# Shaping a minibinder against a START domain protein

The target is a START domain-containing protein from Alcanivoracaceae, or possibly one domain of it: MEASGTSKWLTAGLLAGSMMLAPLAHAAGWEPVKEGQGRTEVSTYEKAVDDSPVKAFRGVTEVKAPVLSVLAVMADAQACAEWLYQCQSLELRDNDQAYIRFKGIWPAKDRDALIQTETTQDRDGGAITLASHKVDGEPEHDGYVRVAALRDRFVLTPLEDGWTRIEFETFIDPGGNVSSVANVISDQAPKETLQGLRKLAGSDAYQGAKLDQALVRYPELKGMTLPESHQPE

The starting design is a helical minibinder of 76 residues: MKKTEREKIIDEIIKLKKKEPDAKKTIDEFLKAYKEYLNFSPEEKEKFREKFFGLGDDLTETGKELKKLYDKLEKL

Computed backbone of the complex, before any changes:
């Protein structure tokens, strides 16, 4: 145990720890909004977007669950309303597309989007990236306002001992009058999304999840590899 | 029982806001802020009106009813 009064000890320990965490937290221009406590409490960040009155938001958490369990939740269209912030429903489509409906901020109308998702995995059982963006092709639907832009990105990193790190970035221009929907796109979006995803991924319903469950929505993961602690039983 | 016009409009606003998620919290916040609003200067009232009464154009039928009530309350 080092003496707390030494300026060398305090400076080196605190600065090194702070510098390592701060650069990681601020990568790509993100500013902290709330710093989570421990491994599982969600840390949140925000970033201004050029030429937009709405910000992008990011969240980070870790869950004691294999990456296949996290993927299984995300691939289960019927679970969307249980974990994804304001998700009303998700319908899987051909060509890596999905149609998503969001609850609007009362009393504004609900929102919708057709999205396309690209999935990749880093080499050697590394991080899995699921990036989604709004695409055209969905007809307008009564009672919904089509979002003007949507870009979401999940990065799932298999960690030691069957843990998974989850990073989530979201930018949604809700369309319509921004003043009525500004609250939908706060740091609450990544916070509640990651809390819900952690809860389901750690639950009995998704224990023992296998690759086939992820492939329902993410067929590009057919060749994915996993470290030993993330192999299904 | 004789309620003022203001009280009648607020009762109707509360009825609509009961349909809002987190209704208890949002109604309490609205009532507290509106009570203070009545003591604001004209400049503060104009600034605060946008925060509480700005609902945009993408409203449900319930939202359109709320906008009419907000318009009435602003003019008192």
């Amino acid at each position: 145990m080092e003496a707390s009064g030494t300026s060398k000890w305090l400076t080196a320990g605190l600065l090194a720890g702070s510098m390592m965490l701060a650069p990681l937290a601020h990568a790509a221009g993100w500013e902290p909004v709330k710093e989570g406590q421990g491994r599982t409490e969600v840390s949140t960040y925000e970033k201004a977007v050029d030429d937009s009155p709405v910000k992008a938001f990011r969240g980070v958490t870790e869950v004691k669950a294999p990456v296949l369990s996290v993927l299984a939740v995300m691939a289960d269209a019927q679970a969307c309303a249980e974990w994804l912030y304001q998700c009303q429903s998700l319908e899987l489509r051909d060509n890596d597309q999905a149609y998503i409906r969001f609850k609007g901020i009362w009393p504004a109308k609900d929102r919708d989007a057709l999205i396309q998702t690209e999935t990749t995995q880093d080499r050697d059982g590394g991080a899995i990236t699921l990036a989604s963006h709004k695409v055209d092709g969905e007809p307008e639907h009564d009672g919904y306002v089509r979002v003007a832009a949507l870009r979401d990105r999940f990065v799932l990193t298999p960690l030691e001992d069957g843990w998974t790190r989850i990073e989530f970035e979201t930018f949604i221009d809700p369309g319509g009058n921004v003043s009525s929907v500004a609250n939908v796109i706060s740091d609450q979006a990544p916070k509640e999304t990651l809390q819900g995803l952690r809860k389901l991924a750690g639950s009995d319903a998704y224990q023992g999840a296998k690759l086939d469950q992820a492939l329902v929505r993410y067929p590009e993961l057919k060749g994915m590899t996993l470290p030993e602690s993330h192999q299904p039983e | 029982m004789k309620k003022t016009e203001r009280e009648k409009i607020i009762d109707e606003i509360i009825k609509l806001k009961k349909k809002e998620p987190d209704a208890k919290k949002t109604i309490d916040e609205f009532l507290k802020a509106y009570k203070e609003y009545l003591n604001f200067s004209p400049e503060e009232k104009e600034k605060f009106r946008e925060k509480f009464f700005g609902l945009g154009d993408d409203l449900t039928e319930t939202g359109k009813e709320l906008k009419k009530l907000y318009d009435k309350l602003e003019k008192l």

The site centers on a target loop carrying Trp106, Pro107 and Lys109. The binder also reaches the target's Arg111, on a strand, and Val145 and Asn177, in other loops. Every structure, gain, loss or lack of change described here is a computational estimate, not a measurement. Each step mutates the best design so far, called the parent.

## 1. Leu59Ala

Leu59, in the loop between the binder's third and fourth helices, rests against the target's Pro107. What happens when Leu59Ala trims it to a methyl group?

The variant scores far below the parent and cannot be placed on the target with confidence. Alanine is probably too short to maintain the nonpolar contact with the proline ring.

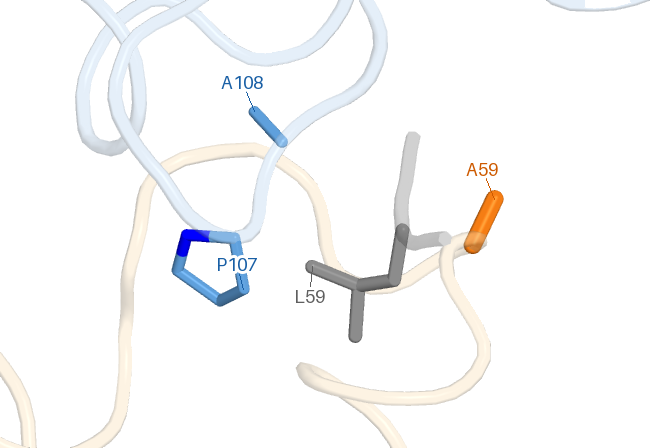
Leu59Ala, laid onto the parent's pose near Pro107 and Ala108, with the old side chain gray, the new one orange and target residues blue. Here and below, any dashes link polar atoms that lie close in one sampled model; the discussion ignores those that don't recur across predictions.

## 2. Asp58Glu

The binder's neighboring Asp58 forms a salt bridge with the target's Arg111, touches Val145, and hydrogen-bonds to the backbones of Lys109 and Asn177. How does Asp58Glu fare, with the same charge and one more methylene?

It brings a large predicted loss, and no reliable pose emerges. Charge alone is evidently insufficient, and the carboxylate may need to sit at a particular distance from the backbone.

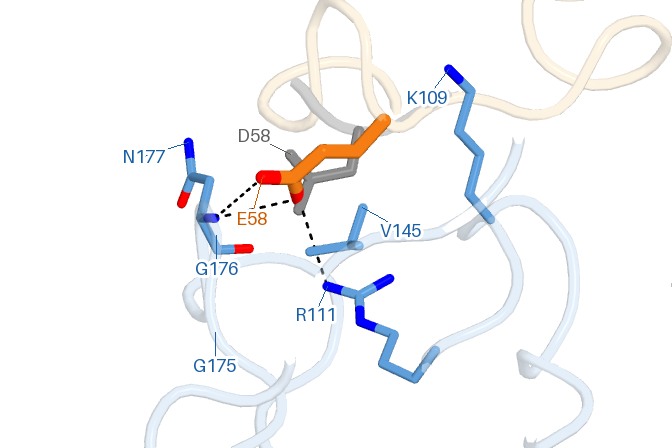
Asp58Glu beside the target's Lys109, Arg111, Val145 and Asn177.

## 3. Asp58Gln

What if Asp58Gln gives that salt-bridging residue a longer, neutral amide?

This variant also ranks far lower, with its placement uncertain. Glutamine can form hydrogen bonds but no salt bridge. Since glutamate fares badly too, the extra length they share may be trouble enough.

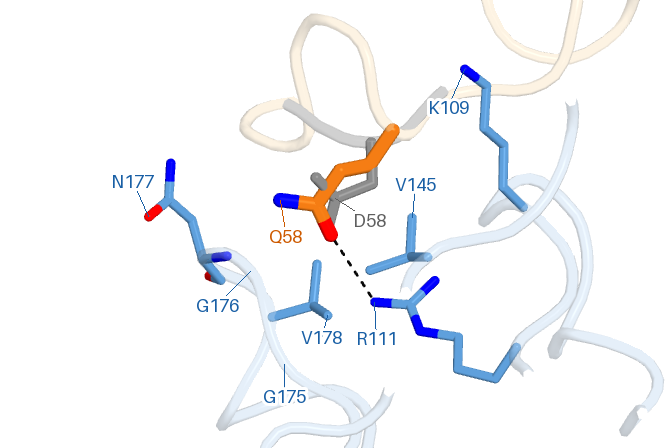
Asp58Gln among the target's Lys109, Arg111, Val145 and Asn177.

## 4. Thr26Tyr

Thr26, on the binder's second helix, makes no consistent contact with the target. What does Thr26Tyr do by placing an aromatic ring there?

The result is a predicted gain, and the variant becomes the parent. Tyr26 lies against the target's Trp106 and Pro107, although the binder's Thr60 gives up a hydrogen bond to the Pro107 backbone. Aromatic rings pair well with both tryptophan and proline, so the added packing plausibly outweighs that bond.

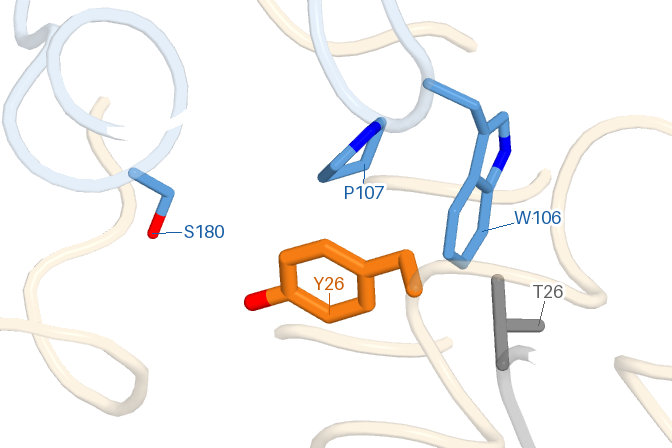
Thr26Tyr near the target's Trp106, Pro107 and Ser180, with the old binder laid onto the new pose.

## 5. Glu20Asn

Glu20, in the loop after the binder's first helix, leans on the target's Trp106. How does the shorter, uncharged side chain of Glu20Asn compare?

It is inferior by the score, so Glu20 stays. Asn20 has no lasting target contact, suggesting that glutamate's length helps cover the indole. Elsewhere, the binder's Leu55 meets the target's Ala108 and its Asp57 backbone bonds to Lys109. The binder's Lys64 also approaches Lys109, where the like charges may repel.

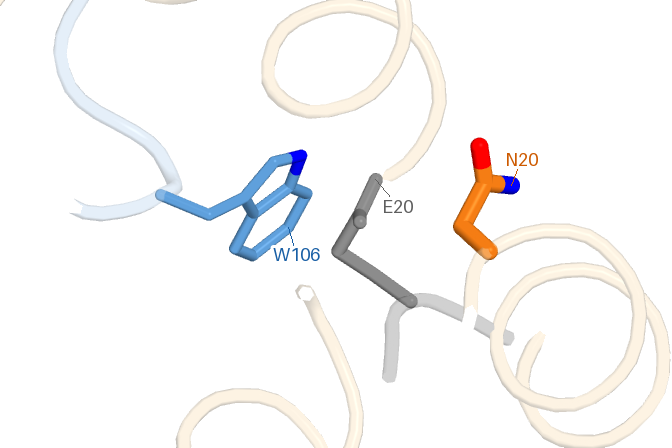
Glu20Asn beside the target's Trp106.

## 6. Tyr26Trp and Leu59Phe

The binder's Tyr26 touches the target's Trp106 and Pro107, and its Leu59 touches Pro107 as well. What follows when Tyr26Trp and Leu59Phe enlarge both?

The pair scores far below the parent and yields no trustworthy pose. Two bulkier residues may crowd the same proline, but neither mutation is tested alone, so the blame cannot be assigned.

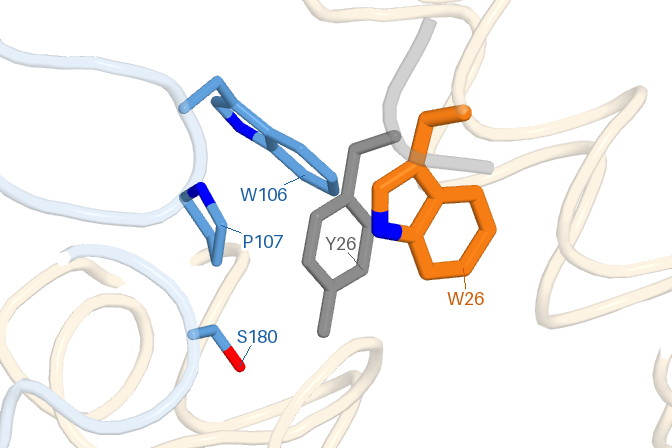
Tyr26Trp, laid onto the parent's pose near the target's Trp106, Pro107 and Ser180.

## 7. Glu7Asp and Leu59Val

Glu7, on the binder's first helix, has no regular target contact, while Leu59 sits against the target's Pro107. What comes of shortening both, with Glu7Asp and Leu59Val?

The variant ranks higher, and both mutations are carried forward. Val59 still contacts Pro107, and Asp7 remains out of contact. Valine might fit more snugly than leucine while supplying bulk that alanine lacks, but the contacts do not explain the gain, and the two effects cannot be separated.

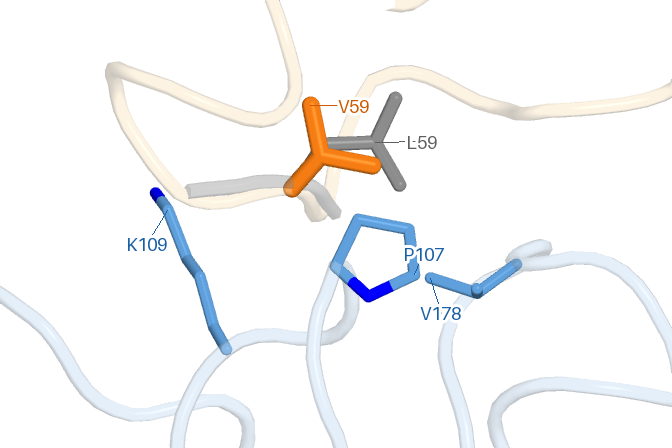
Leu59Val near the target's Pro107, Lys109 and Val178.

## 8. Gly63Met

Gly63, on the binder's fourth helix, only grazes the target's Trp106 and Pro107. What happens when Gly63Met adds a flexible, nonpolar side chain?

The predicted loss is large. Met63 does pack against both residues, but the binder's Ile27 and Leu66 lose contact with Trp106, and its Thr62 loses a hydrogen bond to it. Methionine seems to wedge the tryptophan away from its other partners, so glycine's value may be the room it leaves.

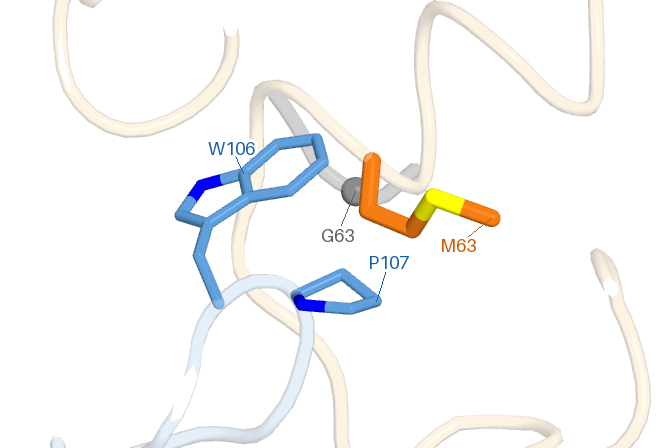
Gly63Met next to the target's Trp106 and Pro107.

## 9. Lys51Arg

Lys51, on the binder's third helix, has no stable partner on the target. Does Lys51Arg, which keeps the positive charge, make a difference?

It is superior by the score and becomes the parent. Arg51 reaches a target helix, packing against Ala182 and hydrogen-bonding to Asn183. The binder's Glu50 and Gly54 backbones now bond to Ser179 on that helix, and its Leu55 trades Pro107 for Ser179. Arginine's reach and broad guanidinium group probably help secure this additional patch.

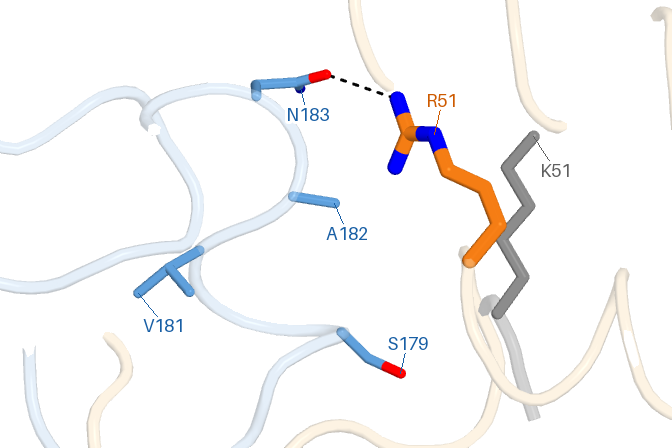
Lys51Arg by the target's Ser179, Val181, Ala182 and Asn183.

## 10. Gly54Leu

Gly54, at the end of the binder's third helix, bonds through its backbone to the target's Ser179. What does a side chain do here, in Gly54Leu?

The design ranks far lower. The Leu54 backbone bonds to the target's Asn177 instead, while the binder's Glu50 loses its bond to Ser179 and Arg51 leaves Ala182. Smaller changes appear elsewhere, including the binder's Glu20 trading packing for a hydrogen bond at Trp106. Glycine likely permits a close approach or backbone turn that leucine cannot.

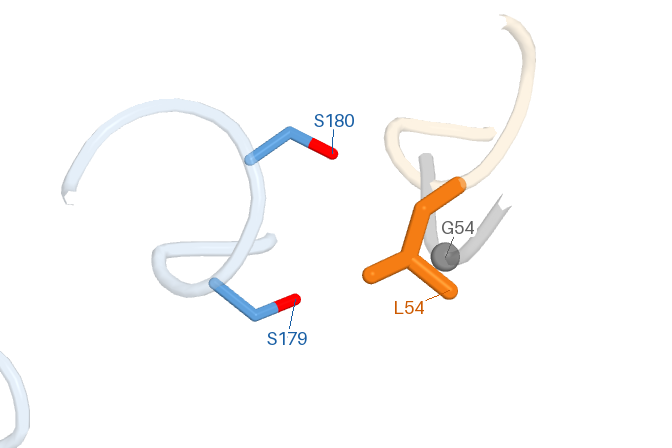
Gly54Leu near the target's Ser179 and Ser180.

## 11. Asp58Glu

In the current parent, the binder's Asp58 retains its salt bridge to the target's Arg111 and its bonds to Lys109 and Asn177. It also packs against Arg111 and Gly176 and hydrogen-bonds to Arg111 and Ser180. How does Asp58Glu fare in this setting?

It scores far below the parent. Glu58 keeps the Lys109 and Asn177 bonds and touches Val145 and Gly176, but loses Arg111 and Ser180. The binder's Glu50 and Gly54 also release Ser179, and Arg51 slips off Ala182. As with both earlier substitutions here, the longer side chain appears to misfit a space suited to aspartate.

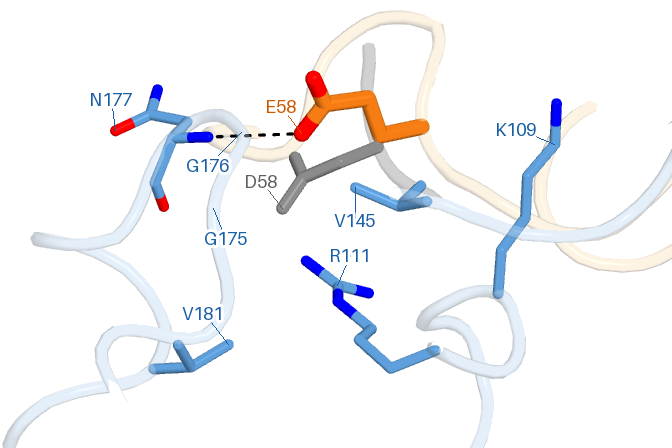
Asp58Glu with the target's Lys109, Arg111, Val145, Gly176 and Asn177.

## 12. Leu55Pro

Leu55, in the loop after the binder's third helix, lies against the target's Ser179 and Ser180. What is the effect of stiffening the loop with Leu55Pro?

A large predicted loss follows. Pro55 merely brushes the target's Asn177, and backbone bonds vanish from the binder's Glu50 and Gly54 to Ser179, and from Gly56 to Ser180. Proline restricts backbone angles and lacks an amide hydrogen, so it probably distorts this stretch as well as removing leucine's packing.

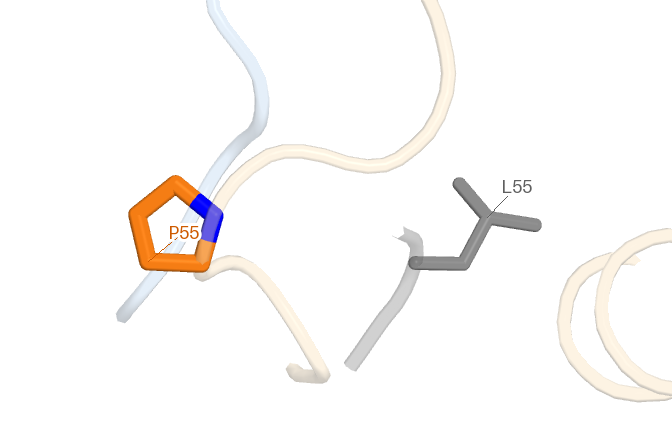
Leu55Pro, with the old binder laid onto the new pose and no target residue near enough to draw.

## 13. Arg51Leu and Leu55Ser

The binder's Arg51 contacts the target's Ala182 and Asn183, while its Leu55 covers Ser179 and Ser180. What if Arg51Leu makes one nonpolar and Leu55Ser makes the other small and polar?

The variant is far inferior by the score, with no dependable pose. Leucine's side chain cannot hydrogen-bond to Asn183, and serine offers little packing surface. Either change, or both, could be responsible.

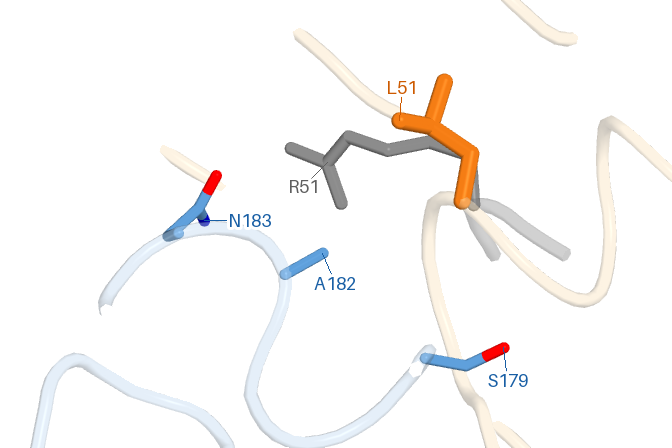
Arg51Leu, laid onto the parent's pose beside the target's Ser179, Ala182 and Asn183.

## 14. Leu66Gln

Leu66, on the binder's fourth helix, presses against the target's Trp106. How does Leu66Gln fare, with similar size but a polar tip?

It ranks far lower, and its position on the target is unresolved. The likely cost is placing an amide, which needs water or bonding partners, where a hydrocarbon shields the indole.

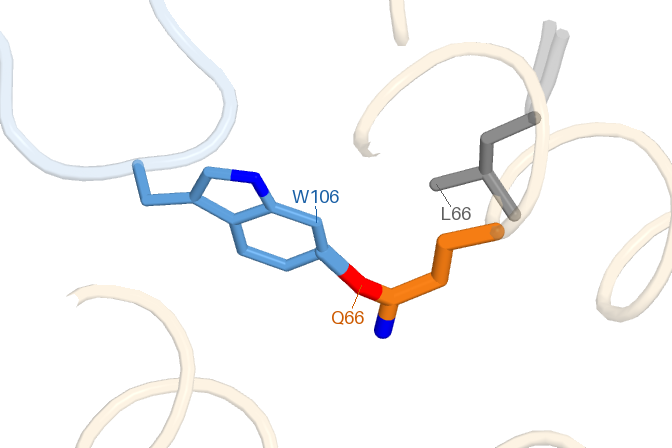
Leu66Gln beside the target's Trp106.

## 15. Val59Ile

The binder's Val59 touches the target's Pro107 and Ser180. What does one extra carbon do, in Val59Ile?

The variant scores far below the parent. Ile59 keeps Pro107 but loses Ser180. The binder's Leu55 moves from Ser179 to Pro107, Gly54 loses its Ser179 bond, and Arg51 leaves Ala182. The added bulk may ease the binder off the target helix. Leucine is tolerated here in earlier parents, so shape and surroundings probably matter along with size.

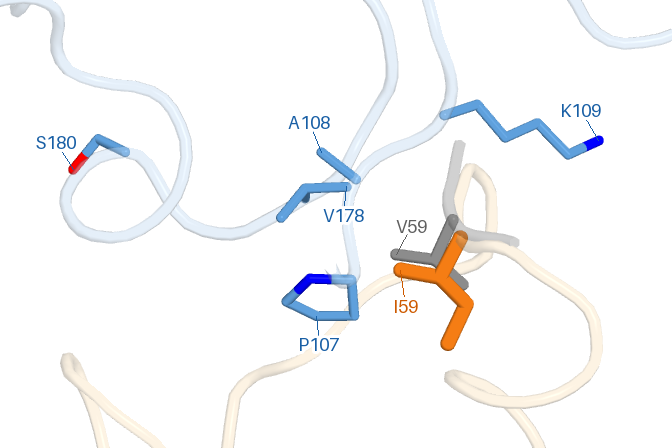
Val59Ile near the target's Pro107, Lys109, Val178 and Ser180.

## What this target wants

The best design comes from step 9, carries Glu7Asp, Thr26Tyr, Lys51Arg and Leu59Val, and ranks far above the start, with a confidently predicted interface: MKKTERDKIIDEIIKLKKKEPDAKKYIDEFLKAYKEYLNFSPEEKEKFRERFFGLGDDVTETGKELKKLYDKLEKL

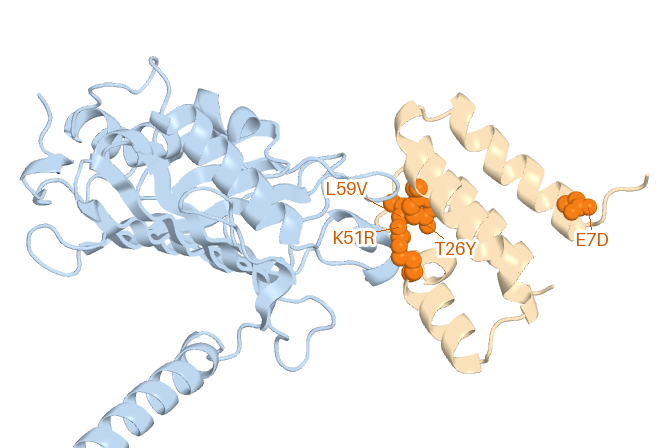
The whole final complex, with the target pale blue, the binder pale orange and side chains that differ from the start as orange spheres.

The predictions favor enclosing the target's Trp106 and Pro107. On the binder, that means an aromatic tyrosine at 26, nonpolar leucine at 66, glutamate's length at 20 and glycine at 63 to leave room. Ala23 and Ile27 add packing, and Thr60 and Thr62 hydrogen-bond to the tryptophan.

In the binder's loop, they favor a short acidic aspartate at 58, facing the target's Arg111, and a compact valine at 59, though valine's gain comes only alongside Asp7. Against the target helix from Ser179 to Asn183, they favor arginine at binder position 51, glycine at 54 and leucine at 55, with the nearby backbone free to bond to the target's serines.

They disfavor longer side chains at 58, alanine or isoleucine at 59, bulk at 54 or 63, proline at 55, asparagine at 20 and glutamine at 66. A new contact appears to help only when it leaves most of the surrounding interface in place.